The target, a bacterial hydrogenase maturation protease: MIKTIYIFGNPDLDFDSLPFRILPELKKRFPKIDFETKDPNEELEMPEELVIIDTVKGIKQPHVFSKLSDLAGHPNISVHDFDLYSHLKLLEKLGRIKKIKIIGIPPSISESEAIEEVSLILRQTAKF

The starting design, a 64-residue minibinder: NPGTKPERLGRMLPRLKFHRRERKRVKEARPPGERTAGDRAALAYNRLQIRDAILRFIAVLLRQ

Backbone model:
């Protein structure tokens, strides 16, 4: 079902690089998923279900948000990249988001923890 | 007369498109390791203009 996952972050910032650092191992474990790194300032192709991985502050472990509003429902929880959040908000207001999953990764966990927890999420979410 | 919502949005879309196109052009002209200080400044400038355009667009959409 899910074939493409968009990866956001800034590889030049240590706290925002974790999604990129785990990417090689995720590709190895899930070879049928097309993991694409994306620029939040460029247009996004809108699949039936938009699945993204990004740094999310205010969570203790990786977590799946099924609506953009779920981020607003948790005080001090936010997508780290304001440009990404703003872009997604615009697309939502324009009615262009059909279904979304945001796999949030906290900046505070190790690579090995992130790999294991995100792998569990991916196995549970769509039988990749 | 600020105009109707479609008219306000129609005036704002060209700005967003322009800055996205300019940023993409600068990104594609040289790989990251070959970019000049001028290239990096142009990327940063257009990024901020895209952000501003998006926020203004959202503000118009929320005025109901």
């Amino acid at each position: 079902m899910i074939k493409t996952i968009y990866i956001f972050g800034n590889p030049d910032l240590d706290f925002d690089s974790l999604p990129f650092r785990i990417l090689p191992e995720l590709k190895k474990r899930f070879p049928k998923i097309d993991f694409e790194t994306k620029d939040p300032n460029e247009e996004l192709e809108m699949p039936e279900e938009l699945v993204i991985i990004d740094t999310v502050k205010g969570i203790k472990q990786p977590h799946v948000f099924s609506k953009l509003s779920d981020l607003a429902g948790h005080p001090n929880i936010s997508v780290h990249d304001f440009d990404l959040y703003s872009h997604l908000k615009l697309l939502e207001k324009l009615g262009r988001i059909k279904k979304i999953k945001i796999i949030g990764i906290p900046p505070s966990i190790s690579e090995s923890e992130a790999i294991e927890e995100v792998s569990l999420i991916l196995r549970q979410t769509a039988k990749f | 007369n600020p105009g109707t919502k479609p008219e306000r949005l129609g005036r704002m879309l060209p700005r967003l498109k322009f800055h996205r196109r300019e940023r993409k052009r600068v990104k594609e002209a040289r790989p990251p390791g070959e970019r000049t200080a001028g290239d990096r400044a142009a990327l940063a400038y257009n990024r901020l203009q895209i952000r501003d355009a998006i926020l203004r667009f959202i503000a118009v959409l929320l005025r109901q």

The site combined acidic target loops, carrying D39, E42 and E43, with a helical stretch from F82 to L94 that mixed nonpolar and charged side chains. The binder's first helix faced the loops with R20, R23 and K27, while its second helix, from R47 to L62, lay along the helical stretch. All structures and binding effects here were predicted by computation, and none was measured. Every mutation was made in the binder.

## Step 1: I54F

The binder bearing I54F was predicted to stick to the target less well than the starting design. In the second helix, I54 had rested against the target's S86, H87 and L90. With phenylalanine there, the binder could not be placed reliably, possibly because the ring was too bulky for that space. Isoleucine stayed.

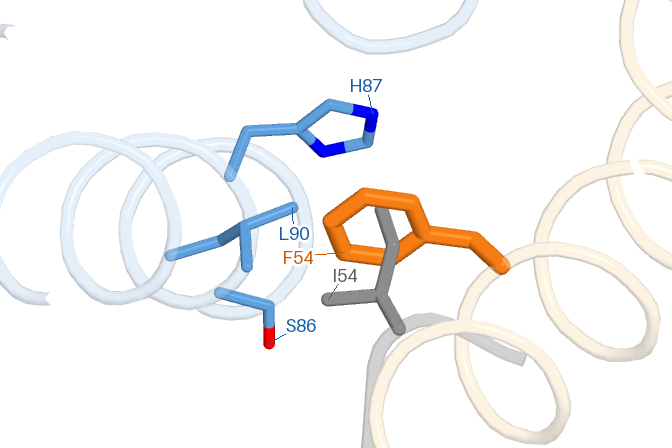
I54F beside target residues S86, H87 and L90, with the old side chain in gray, the new one in orange and the target's residues in blue. Each close-up shows one of several predicted models, with close polar atoms joined by dashes; a bond that most other predictions lack is treated as absent in the text.

## Step 2: L62D

As a variant of the starting design, L62D was a stronger predicted binder. Near the end of the second helix, leucine had leaned on the target's K93, and aspartate formed a salt bridge with that lysine. The binder's I50 also gained contact with target N41, and its I58 with target K93. The charge pair or the added packing may have helped, at least in this version of the interface. L62D was carried forward.

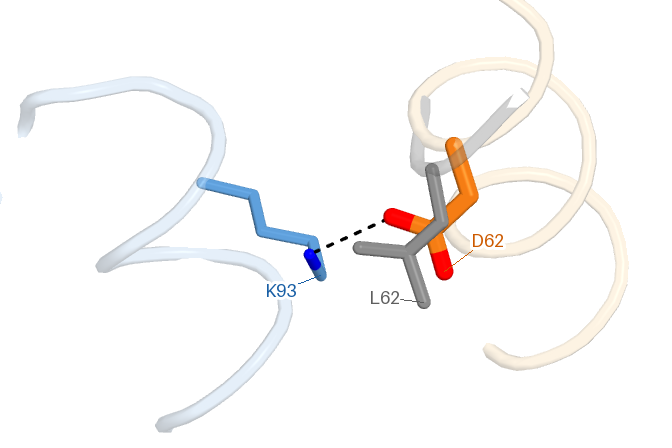
L62D beside the target's K93.

## Step 3: R51N

When placed in the best design so far, R51N seemed inconsequential for predicted binding. This second-helix position traded packing against the target's F82 for a hydrogen bond to its D83, perhaps an even exchange. Arginine was retained.

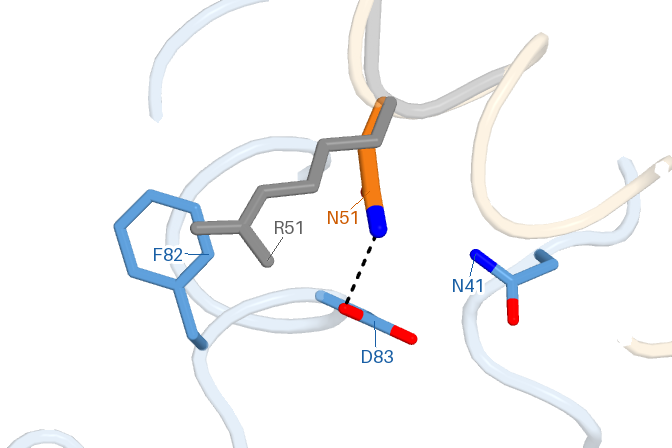
R51N with target residues N41, F82 and D83.

## Step 4: R20F

R20F made predicted binding far stronger. In the first helix, arginine had touched the target's E42, E43 and H87, with a hydrogen bond to the histidine. Phenylalanine gave up that bond but covered the same residues and reached target N41 too. Even polar residues offer carbon atoms and flat faces to pack against, and a rigid ring probably fitted them better than a flexible arginine. R20F was kept.

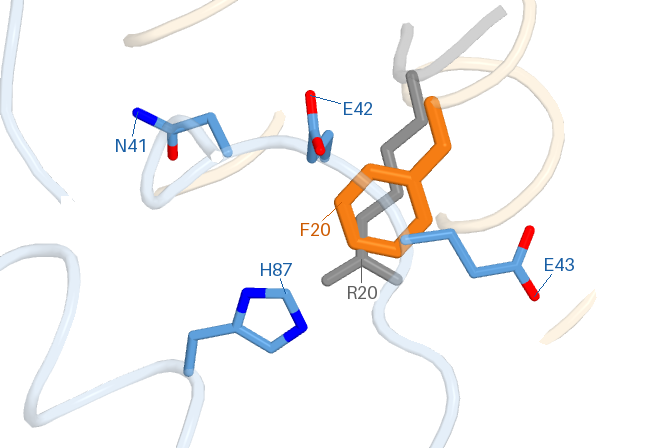
R20F among target residues N41, E42, E43 and H87.

## Step 5: L13F, F57L and R63E

The binder bearing L13F, F57L and R63E was predicted to hold the target better than the best design so far. In the first helix, L13 had only grazed the target's R96, whereas F13 settled against its L94. In the second helix, position 57 let go of target L94 but stayed on L90. Loop position 63 had no lasting contact before or after.

Elsewhere, the binder's R23 gained a hydrogen bond to target N10 and a salt bridge to D12, and its K27 met target P11. F13 appeared to take over a nonpolar contact from F57, but no single mutation could be credited. All three were carried forward.

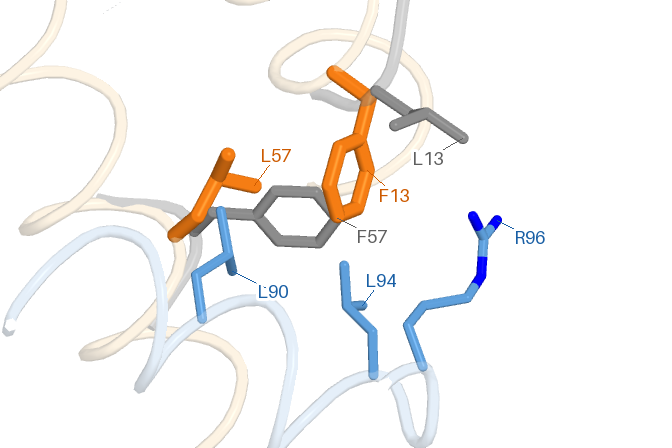
F57L and L13F with target residues L90, L94 and R96.

## Step 6: I54W

As a variant of the best design so far, I54W was a far weaker predicted binder. Tryptophan kept isoleucine's contacts and extended to the target's N41 and D83, yet the first helix lost its links to target N10, P11 and D12. As with phenylalanine here, a large ring may have disturbed how the binder sat, even though it touched more of the target. I54 remained.

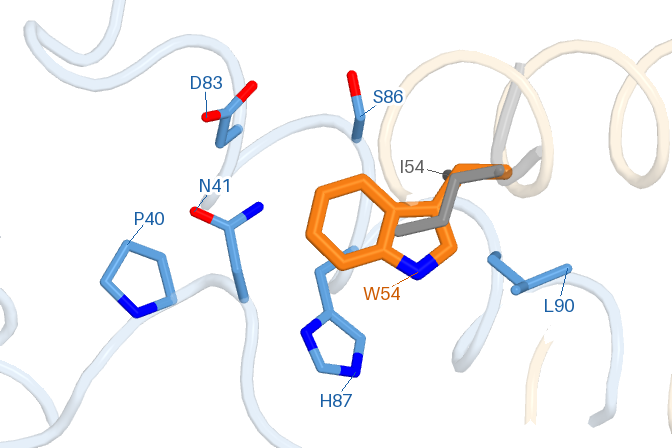
I54W amid target residues P40, N41, D83, S86, H87 and L90.

## Step 7: F20Y, R47Y and R51I

Placed together in the best design so far, F20Y, R47Y and R51I seemed highly unfavorable to predicted binding. Y20 kept the ring's contacts and added a hydrogen bond to target H87. In the second helix, Y47 stayed on target D83, hydrogen-bonded to it and reached N41, while I51 touched target D83 as well as F82. Contacts with the target's N10, P11 and D12 disappeared.

Removing two arginines near an acidic surface could have been costly, as could burying a hydroxyl at position 20, but these effects were not separated. The set was dropped.

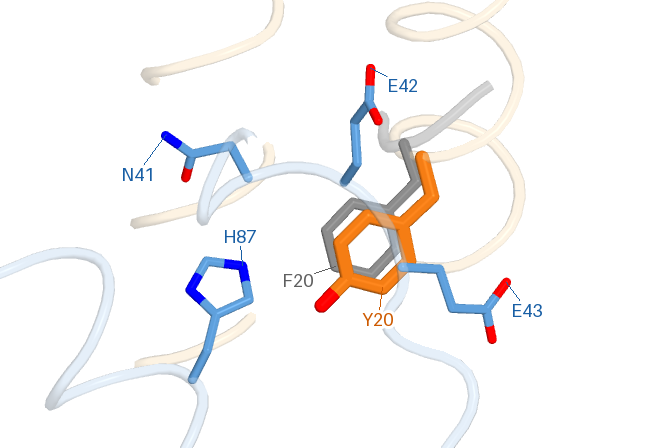
F20Y with target residues N41, E42, E43 and H87.

## Step 8: I50V

I50V made little difference to predicted binding. Valine, one carbon smaller, still reached the target's N41 from the second helix, suggesting that the extra carbon was dispensable. The design kept I50.

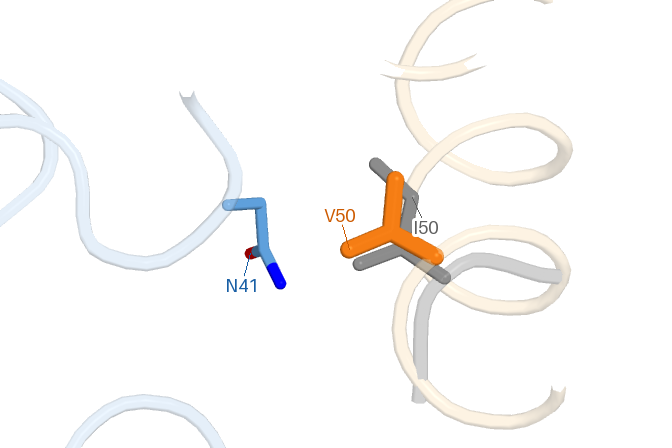
I50V next to the target's N41.

## Step 9: D62A

The binder bearing D62A was expected to stick about as well as the best design so far. Alanine lost the salt bridge to target K93 and scarcely reached that residue. Despite the earlier gain from L62D, the charge pair appeared unnecessary in this design. D62 stayed in place.

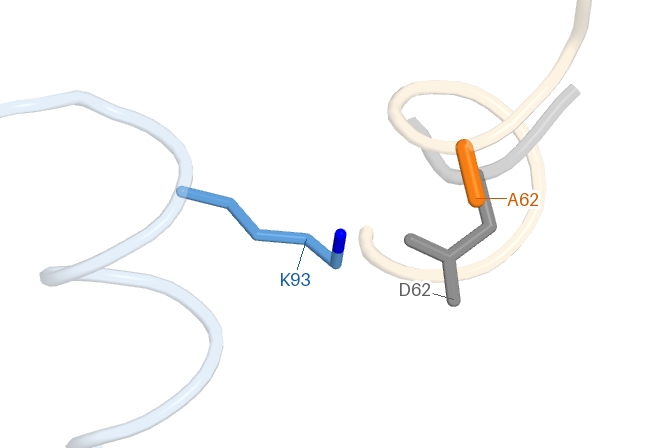
D62A near the target's K93.

## Step 10: D62E

The D62E variant was, by prediction, about as effective a binder as the best design so far. The longer glutamate formed salt bridges with both K89 and K93 of the target, where aspartate had reached only K93. Surface charge pairs compete with water, which may explain why the addition brought no clear benefit. It was not adopted.

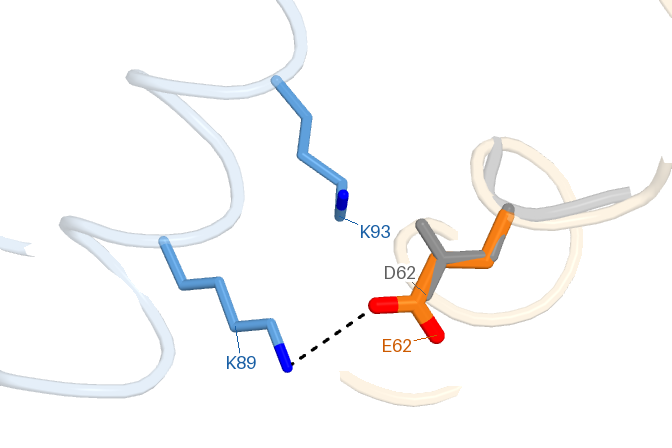
D62E with the target's K89 and K93.

## Step 11: I50T

In the best design so far, I50T seemed to matter little for computed binding. Threonine, branched like isoleucine but polar, maintained the contact with target N41. Together with valine, it suggested that this position tolerated modest changes in size and polarity. Isoleucine was again retained.

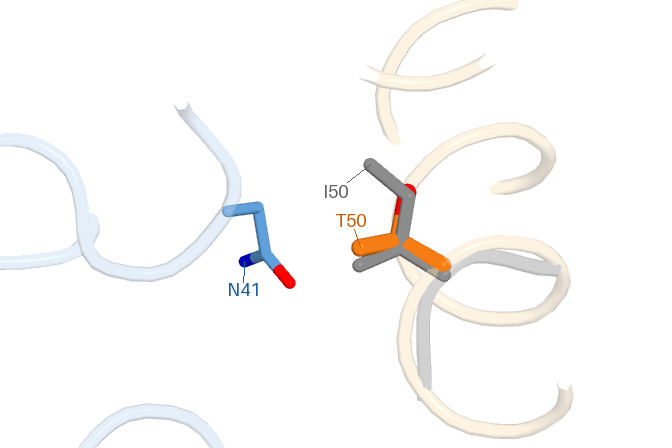
I50T beside the target's N41.

## Step 12: L57R

L57R made modelled binding weaker. Arginine still lay against the target's L90, but the first helix lost contact with target N10, P11 and D12. A positive charge was plausibly a poor match for a nonpolar patch flanked by the target's K89 and K93, where leucine and phenylalanine had both been accommodated. L57 was kept.

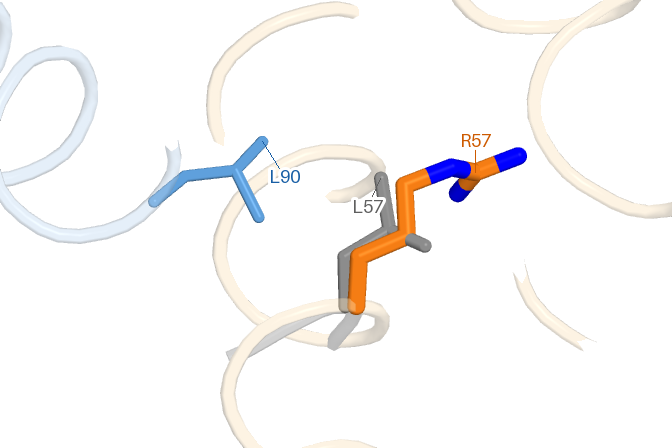
L57R next to the target's L90.

## Step 13: R47T

The binder bearing R47T was predicted to hold on about as well as the best design so far. Arginine had packed against target D83, whereas threonine only brushed D83 and N41. New salt bridges, from binder R35 to target D12 and from binder R51 to target D83, may have compensated. The first helix's links to target N10, P11 and D12 vanished here too, so their loss alone could not explain the earlier setbacks. R47 remained.

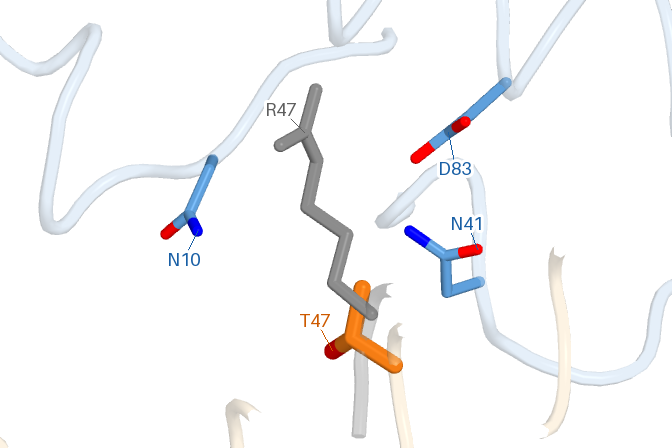
R47T with target residues N10, N41 and D83.

## Step 14: F20D

As a variant of the best design so far, F20D was computed to be a far weaker binder. The ring's packing against target N41, E42, E43 and H87 was gone, and aspartate put a negative charge close to E43. Lost packing and repulsion between like charges probably both contributed. Phenylalanine stayed.

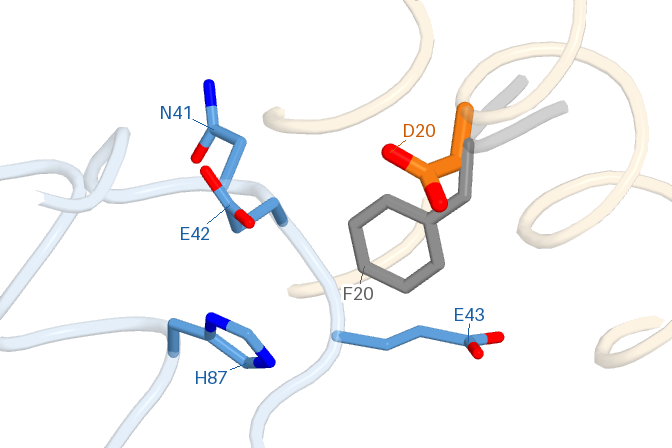
F20D facing target residues N41, E42, E43 and H87.

## Step 15: I50P, L55Y and I58F

Introduced together into the best design so far, I50P, L55Y and I58F appeared strongly unfavorable to predicted binding. Along the second helix, I50 had touched target N41, L55 target F82, and I58 target K89, L90 and K93. The variant had no dependable bound arrangement, so its contacts offered no explanation. Proline may have disrupted the helix, or the larger rings may have crowded the interface. None was carried forward.

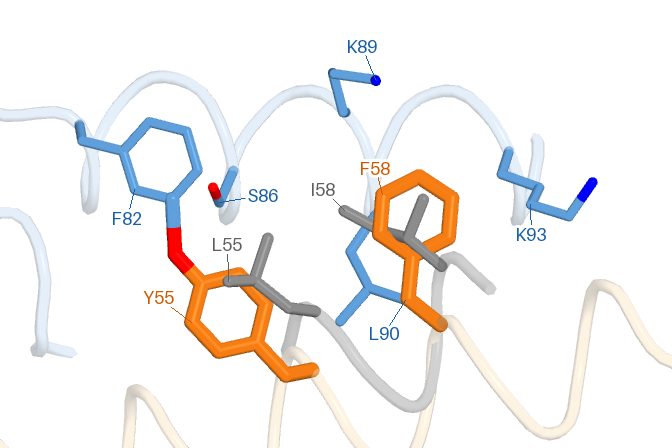
I58F and L55Y with target residues F82, S86, K89, L90 and K93.

## Step 16: I58S

I58S left predicted binding about the same. The small, polar serine kept contact with the target's K93 but gave up K89 and L90. That lost packing might have been expected to hurt, and the contacts did not explain the tolerance. I58 was retained.

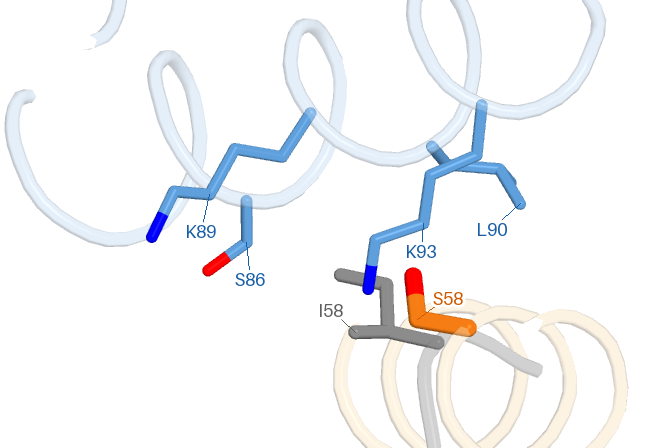
I58S with target residues S86, K89, L90 and K93.

## Step 17: D62L

The binder bearing D62L was predicted to stick about as well as the best design so far. Restoring the original leucine removed the salt bridge but preserved packing against target K93, although binder I58 lost touch with that lysine. The advantage of aspartate in step 2 apparently depended on the surrounding sequence, which had since changed. The design kept D62.

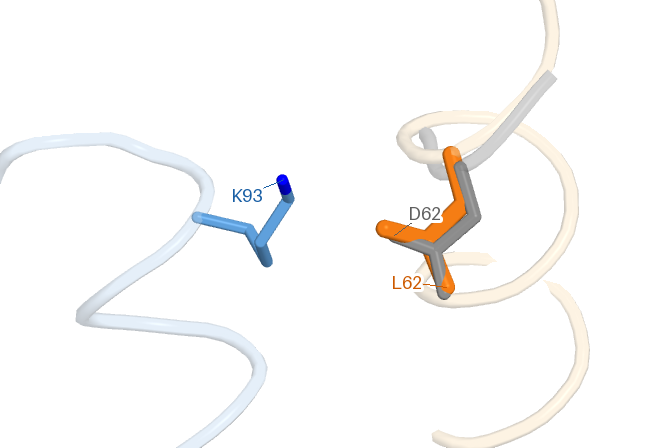
D62L alongside the target's K93.

## Step 18: K27H

As a variant of the best design so far, K27H was a far weaker predicted binder. From the first helix, lysine had formed salt bridges with the target's D39 and E42 and rested on its P11. Histidine, shorter and mostly uncharged, made no lasting contact. The binder shifted: its K24 and R47 paired with target D39, while its F13, K17 and F20 lost contacts with target L94, E43 and E42, respectively. Lysine's reach and charge had probably helped to position the whole helix, and K27 stayed.

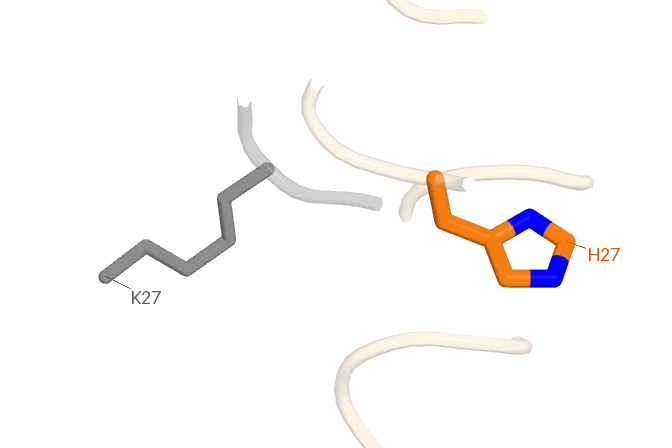
K27H, with the previous binder laid onto the new pose and no target residue near enough to be drawn.

## The best design and what the target favored

The best design overall carried L13F, R20F, F57L, L62D and R63E. It was predicted to bind far better than the start, with a confidently modelled interface.

Its sequence: NPGTKPERLGRMFPRLKFHFRERKRVKEARPPGERTAGDRAALAYNRLQIRDAILRLIAVLDEQ

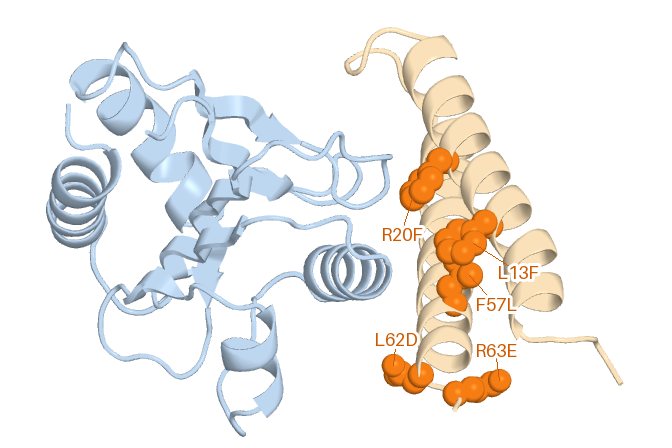
The whole final complex, with the target in pale blue, the binder in pale orange and the side chains that differ from the start as orange spheres.

The predictions favored three binder residues most clearly: phenylalanine at 20, lying across the target's N41, E42, E43 and H87; a long, positive lysine at 27, reaching the target's D39 and E42; and a compact, nonpolar isoleucine at 54, against the target's S86, H87 and L90. They also favored nonpolar side chains at 13 and 57 over the target's L94 and L90, although F13 and L57 arrived only as part of a group. Binder positions 47, 50, 51, 58 and 62 each accepted a smaller or chemically different residue with little predicted effect.

The changes to avoid, by the same predictions, were a negative charge at 20, histidine at 27, an aromatic ring at 54 and arginine at 57. The combinations of F20Y with R47Y and R51I, and of I50P with L55Y and I58F, were also strongly disfavored. Overall, predicted binding depended more on a suitable shape and charge at a few positions than on adding hydrogen bonds or salt bridges around them.